# Redesigning a minibinder for a Streptomyces DUF1963 protein

The target, a DUF1963 domain-containing protein from Streptomyces: MKAYALDFAPERGDRRSAVSRLGGEPVWLDEPQWSLSSRDAGPMTFLAQFRVPEGPAMAMAYLFMNMEGAYTWQPDGGQDALILMPDGRVPPWGRQAPVVNGPLLRGADGRAVCHEVRLTPGTVGEDYIQHIGRQPNWLQGDETPEGWTFLLQLDSMQLCDVVVNFGDLGVGYAFISPDRREGRFLWQSG

The starting minibinder: MTVRERRASNRAVARSARRFLAALGIELAEDPRPAEDPGVYVLLASGRRAKFWHDDDGRLRGRRLR

Predicted structure:
């Protein structure tokens, strides 16, 4: 998969297309599947959606995380979810609801954000470790699920105008299963 | 940029960084310090170091330091 530096910028205009974005409301390729927190069965915050590269057809990954809960760094804790569409498999700890709305991603000023994706192909500088492709830049130990493909990482330091709780200056990591039907997300901090 | 303008810019970055870190419950070990380039350095209570700045669009950016 080609590697890109990944960045976000405030969206210009009102866009409803199924494209990669940070925040806003999900644009579903199929029936809505809002991920629910294992802790309180409430809808988790929708963080982002990303077009999945190298698939046979249009595919989208939808990222949810409980911004108010603890234990969100674990991929199997039910406090985050990366859901693939179409034909995505929900893991045993995951819960979904067919609702069209839920908590919005917000900036430090408390306002909802909706950012478009900006991709820069090629080399990513040391100041930007937020990227698609290549391999993870692990802050701690390698936690790649065995046999899974790294999709992207989100650097909280490159999202400073958005409140994304990956701990102390943390990084979130997204992976796709070998059969490309299941997503997994986890984060590390210092 | 004049010294006065740089100081005002760095104070604005410091306010943005403090707001961002506070929203995440992250404590500073000391007040942000001005950088030679536009921006400020921070030392977190955890011992981690970072630099924050405003990009050309006025958005807060940061990077880890060592």
């Amino acid at each position: 998969m080609k590697a890109y530096a990944l960045d976000f910028a405030p969206e210009r205009g009102d866009r409803r297309s199924a494209v990669s974005r940070l925040g806003g409301e999900p644009v579903w390729l199929d029936e809505p599947q809002w991920s629910l927190s294992s802790r309180d069965a409430g809808p988790m915050t929708f963080l982002a959606q990303f077009r999945v590269p190298e698939g046979p057809a249009m595919a989208m990954a939808y990222l949810f995380m409980n911004m108010e809960g603890a234990y969100t760094w674990q991929p199997d804790g039910g406090q985050d979810a990366l859901i693939l569409m179409p034909d995505g498999r929900v893991p045993p700890w995951g819960r979904q609801a067919p609702v069209v709305n839920g908590p919005l991603l917000r900036g430090a000023d408390g306002r909802a954000v909706c950012h478009e994706v900006r991709l820069t192909p090629g080399t990513v500088g040391e100041d930007y470790i937020q990227h698609i492709g290549r391999q993870p830049n692990w802050l701690q130990g390698d936690e790649t699920p065995e046999g899974w493909t790294f999709l992207l990482q989100l650097d909280s330091m490159q999202l400073c105008d958005v409140v994304v709780n990956f701990g102390d200056l943390g990084v979130g990591y997204a992976f796709i299963s070998p059969d490309r039907r299941e997503g997994r997300f986890l984060w590390q901090s210092g | 940029m004049t010294v006065r303008e740089r100081r005002a810019s760095n104070r604005a970055v410091a306010r943005s960084a403090r707001r961002f870190l506070a929203a995440l419950g992250i404590e500073l070990a000391e007040d942000p310090r001005p950088a030679e380039d536009p921006g400020v350095y921070v030392l977190l209570a955890s011992g981690r170091r970072a630099k924050f700045w405003h990009d050309d669009d006025g958005r807060l950016r940061g990077r880890r330091l060592r």

Every structure and binding outcome here is a computed prediction, with no affinity measurements behind it.

1. Isoleucine in place of Leu24, in the binder's helix, is predicted to improve binding. The leucine rests against the target's loop residues Val163 and Asn165, while the isoleucine keeps only Asn165. Elsewhere, binder Ala50 gains a contact with target Leu169, and binder Gly62 loses a hydrogen bond to target Gln158. These mixed shifts don't clearly explain the gain, but this variant becomes the working design.

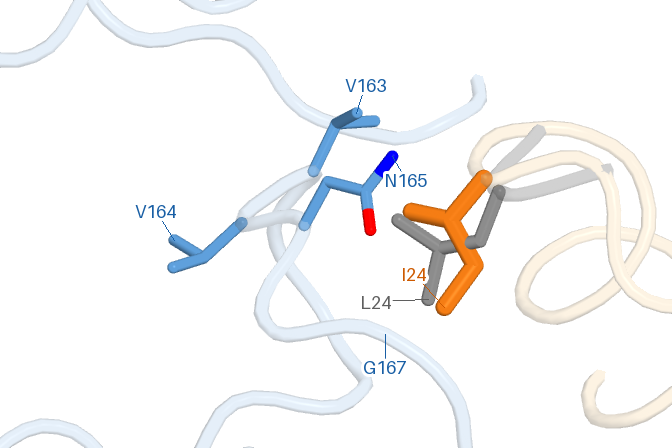
Position 24 with the old leucine in gray, the new isoleucine in orange, and the target's Val163, Val164, Asn165 and Gly167 in blue. These views use one predicted model apiece and draw its polar contacts as dashes; only those that persist from model to model count as bonds in the text.

2. With leucine in place of Phe20 and phenylalanine in place of Gly62, the variant scores far below the working design. It has no reliable bound structure. Phe20 normally leans on target Cys160, and Gly62, in the binder's third strand, forms a backbone-to-backbone hydrogen bond with target Met157. A ring may not fit where the backbones come so close, though the smaller side chain at 20 could also contribute.

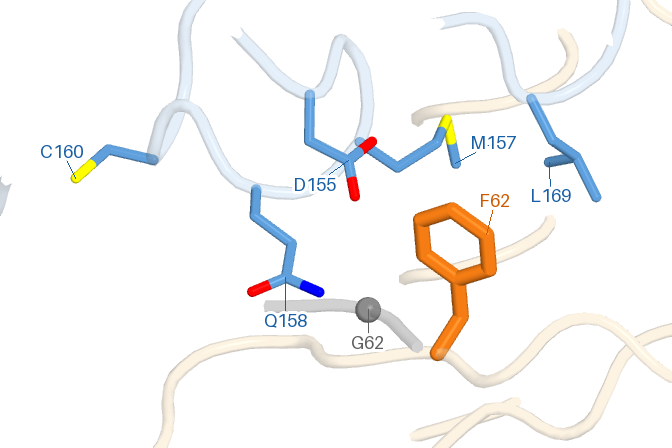
Phenylalanine in place of Gly62, with the target's Asp155, Met157, Gln158, Cys160 and Leu169.

3. Leucine in place of Ala23, together with methionine in place of Ala50, is predicted to impair binding severely. How this variant would dock is uncertain. In the working design, Ala23 in the helix meets target Val163, and Ala50 in the second strand meets target Leu169. A methyl group already reaches the target at both sites, so either longer side chain could crowd the interface.

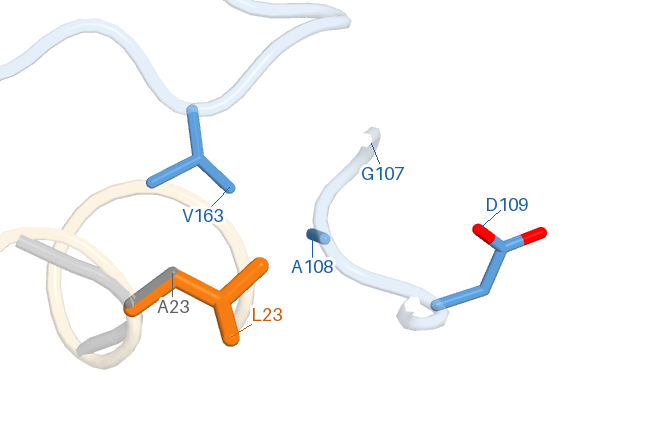
Leucine in place of Ala23, overlaid on the earlier design's pose, with the target's Gly107, Ala108, Asp109 and Val163.

4. The next variant has leucine in place of Arg61 and isoleucine in place of Arg64, and it scores far below the working design. No dependable complex emerges. Both third-strand arginines normally form salt bridges, Arg61 with target Asp7 and Arg64 with target Asp155. They also donate hydrogen bonds to the target's backbone, at Gln158 for Arg61 and at Leu169 and Gly170 for Arg64. Hydrocarbon side chains can do neither job, which probably explains the drop.

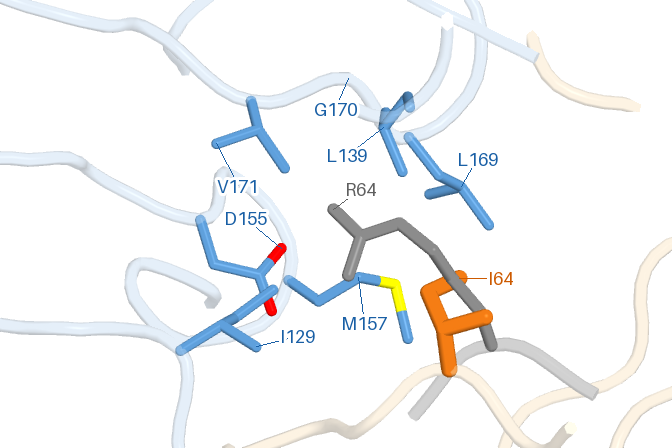
Isoleucine in place of Arg64, with target residues including Leu139, Asp155, Met157, Leu169 and Gly170.

5. Aspartate in place of Glu36 and alanine in place of Gly62 are together predicted to impair binding sharply. Position 36, in a binder loop, has no lasting target contact in either form. Ala62 touches target Met157 but lacks glycine's backbone hydrogen bond to it, and neighboring Arg61 loses its bond to the backbone of target Gln158. Even a methyl group seems enough to disturb this close approach.

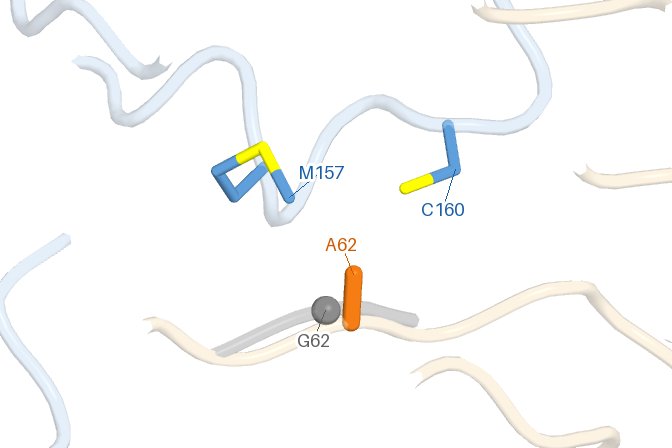
Alanine in place of Gly62, with the target's Met157 and Cys160.

6. Tyrosine in place of Phe20, lysine in place of Arg61 and methionine in place of Arg64 give a variant that scores far below the working design. Tyr20 keeps target Cys160, reaches Leu169 and hydrogen-bonds to the backbone of Ser156. Lys61 preserves the links to target Asp7 and Gln158. Met64 still lies against target Met157 and Leu169, but gives up the Asp155 salt bridge and the backbone hydrogen bonds. That makes position 64 the likeliest source of the loss.

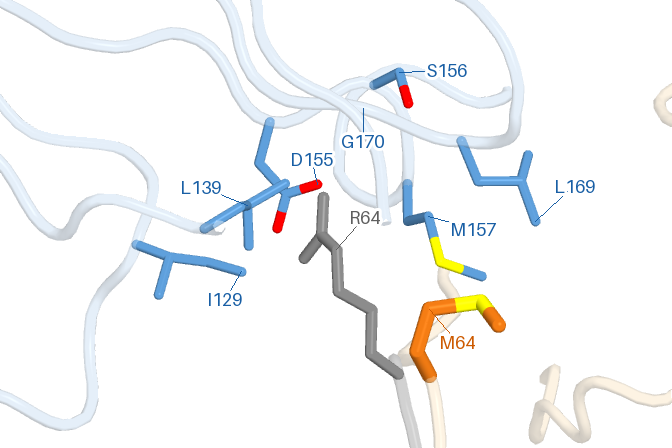
Methionine in place of Arg64, with target residues including Asp155, Met157, Leu169 and Gly170.

7. Predicted binding is impaired by alanine in place of Arg49 plus isoleucine in place of Phe52, both in the second strand. Position 49 only grazes target Leu169 before and after. Phe52 spans target Met157 and Cys160, whereas isoleucine reaches just Met157. A broad aromatic ring probably covers these sulfur-bearing side chains better, although binder Arg48 also loses its hydrogen bond to target Gly190.

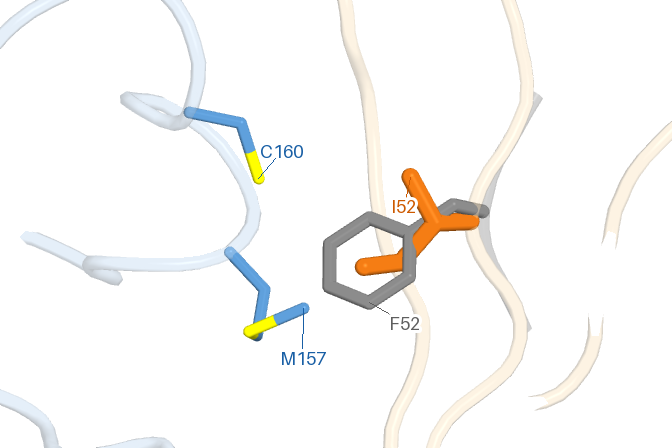
Isoleucine in place of Phe52, with the target's Met157 and Cys160.

8. Glutamine in place of Arg63 scores about level with the working design. The third-strand arginine lies against target Asp127, while the glutamine only brushes Asp127 and Met157, and binder Gly62 recovers its hydrogen bond to target Gln158. A positive charge seems dispensable here. The working design stays as it is.

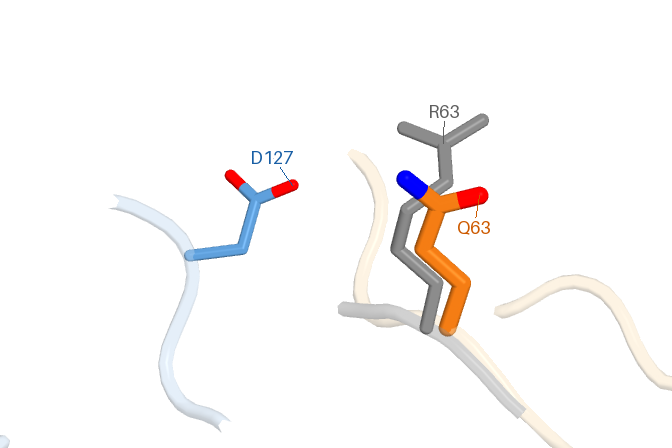
Glutamine in place of Arg63, with the target's Asp127.

9. A variant with proline in place of Ala23, valine in place of Ile26 and methionine in place of Leu60 is predicted to impair binding greatly. Pro23 still meets target Val163, and Met60 still meets target Cys160. In the loop after the helix, the shorter Val26 mostly loses isoleucine's contact with target Asp168. Proline has no backbone NH and may also distort the helix, but the three effects can't be separated.

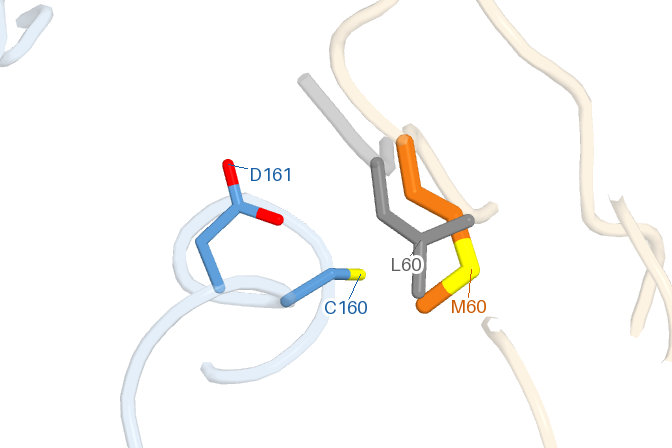
Methionine in place of Leu60, with the target's Cys160 and Asp161.

10. Combining valine in place of Phe52, tyrosine in place of Trp53 and isoleucine in place of Arg59 puts the variant below the working design in score. Val52 loses target Cys160 and scarcely reaches Met157, while Tyr53 drops a marginal contact with target Tyr128. In the third strand, Ile59 settles against target Pro10 but cannot supply arginine's salt bridge to Asp161 or its hydrogen bond to the Phe8 backbone. The losses at 52 and 59 could both matter.

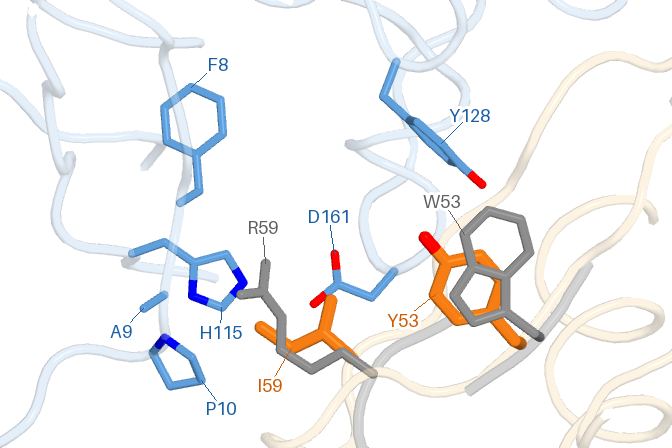
Isoleucine in place of Arg59 and tyrosine in place of Trp53, with target residues including Phe8, Pro10, Tyr128 and Asp161.

11. Leucine in place of Arg6 and tryptophan in place of Phe20, both in the helix, are predicted to improve binding. Position 6 makes no sustained contact with the target either way. Trp20 keeps target Cys160, adds Ser156 and hydrogen-bonds to the backbone at Cys160 and Val162. Its larger ring and NH donor plausibly account for the gain, though it isn't tested alone. Nearby, binder Ala23 shifts from target Val163 to Ala108. Both replacements enter the working design.

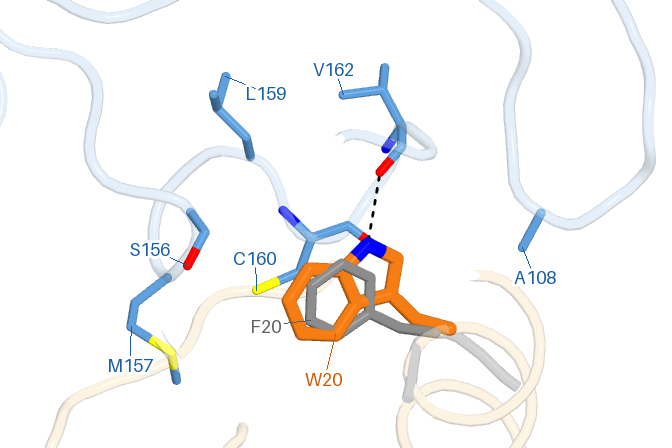
Tryptophan in place of Phe20, with target residues including Ala108, Ser156, Cys160 and Val162.

12. With glutamate in place of Ala23, tyrosine in place of Arg48 and asparagine in place of Arg59, the design scores far below the working one. Glu23 brings a charge against the target's nonpolar Ala108 and Val163. Tyr48, in the second strand, contacts target Asp168 and Gly190 but loses arginine's hydrogen bond to Gly190. Asn59 forfeits the links to target Phe8 and Asp161. Each replacement also makes the binder less positive, which likely suits this aspartate-rich surface poorly.

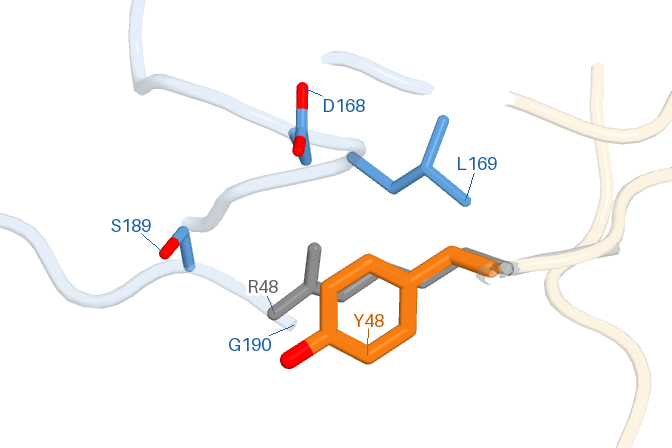
Tyrosine in place of Arg48, with the target's Asp168, Leu169, Ser189 and Gly190.

13. Lysine in place of Arg7, valine in place of Ala17 and glutamine in place of Arg63 make a variant that scores above the working design. Neither helix position, 7 or 17, holds a target contact before or after. Gln63 now hydrogen-bonds to target Asp127, and binder Ile26 regains contact with target Asp168. Since glutamine alone made little difference earlier, the gain may depend on the helix replacements or the updated background. All three are carried forward.

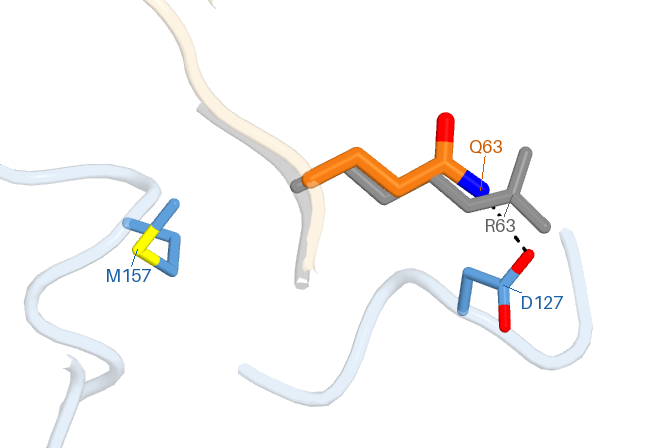
Glutamine in place of Arg63, with the target's Asp127 and Met157.

14. Leucine in place of Ala50, asparagine in place of Asp57 and glutamine in place of Arg61 are predicted to impair binding heavily. Leu50 presses on target Met157, which alanine only skims, and loop position 57 stays clear of the target. Neutral Gln61 loses the salt bridge to target Asp7 and the hydrogen bond to Gln158. Binder Gly62 also loses its backbone bond with Met157, suggesting that added bulk, lost charge or both unseat the third strand.

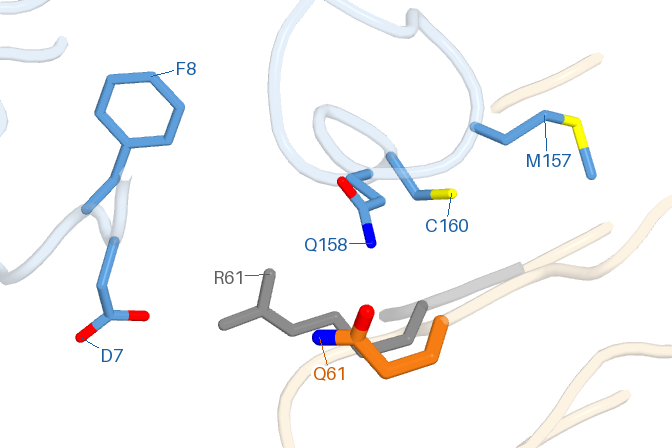
Glutamine in place of Arg61, with the target's Asp7, Phe8, Met157, Gln158 and Cys160.

15. A variant carrying methionine in place of Leu44, lysine in place of Arg48 and methionine in place of Leu60 scores below the working design. Met44, in the first strand, keeps target Leu169 but loses Asp168. Lys48 trades target Gly190 for backbone hydrogen bonds to Asp168 and Ser189, and Met60 stays on target Cys160. Binder Trp20 also slips from target Ser156 toward Asp161. These modest rearrangements reveal no single cause.

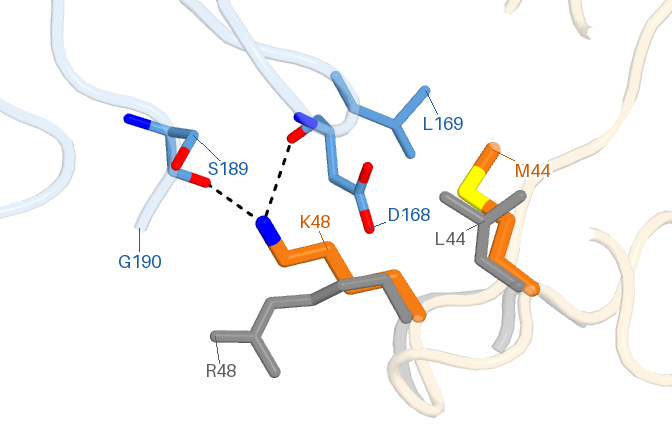
Lysine in place of Arg48 and methionine in place of Leu44, with the target's Asp168, Leu169, Ser189 and Gly190.

The best design overall is variant 13, with Leu6, Lys7, Val17, Trp20, Ile24 and Gln63. It scores far above the start, and its interface is predicted with confidence.

Its sequence: MTVRELKASNRAVARSVRRWLAAIGIELAEDPRPAEDPGVYVLLASGRRAKFWHDDDGRLRGQRLR

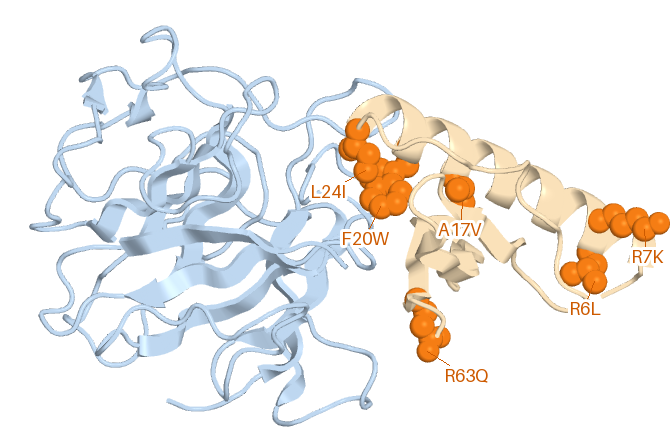
The final complex, with the target in pale blue, the binder in pale orange and side chains that differ from the start as orange spheres.

The predictions favor a binder that combines nonpolar packing around the target's Met157, Cys160 and Leu169 with positive charges facing its aspartates. On the binder, that means tryptophan at 20, phenylalanine at 52 and leucine at 44 and 60, with isoleucine at 24 beside target Val163 and Asn165. Arginines at 59, 61 and 64 pair with target Asp161, Asp7 and Asp155, respectively, while Arg48 holds target Gly190. Position 63 can be a neutral glutamine, and glycine at 62 lets the backbone meet target Met157.

The models argue against any side chain at 62, anything larger than alanine at 23 or 50, smaller residues at 52, and removing the charge at 59, 61 or 64. Most of these warnings come from combined replacements, so they are less certain for any one position.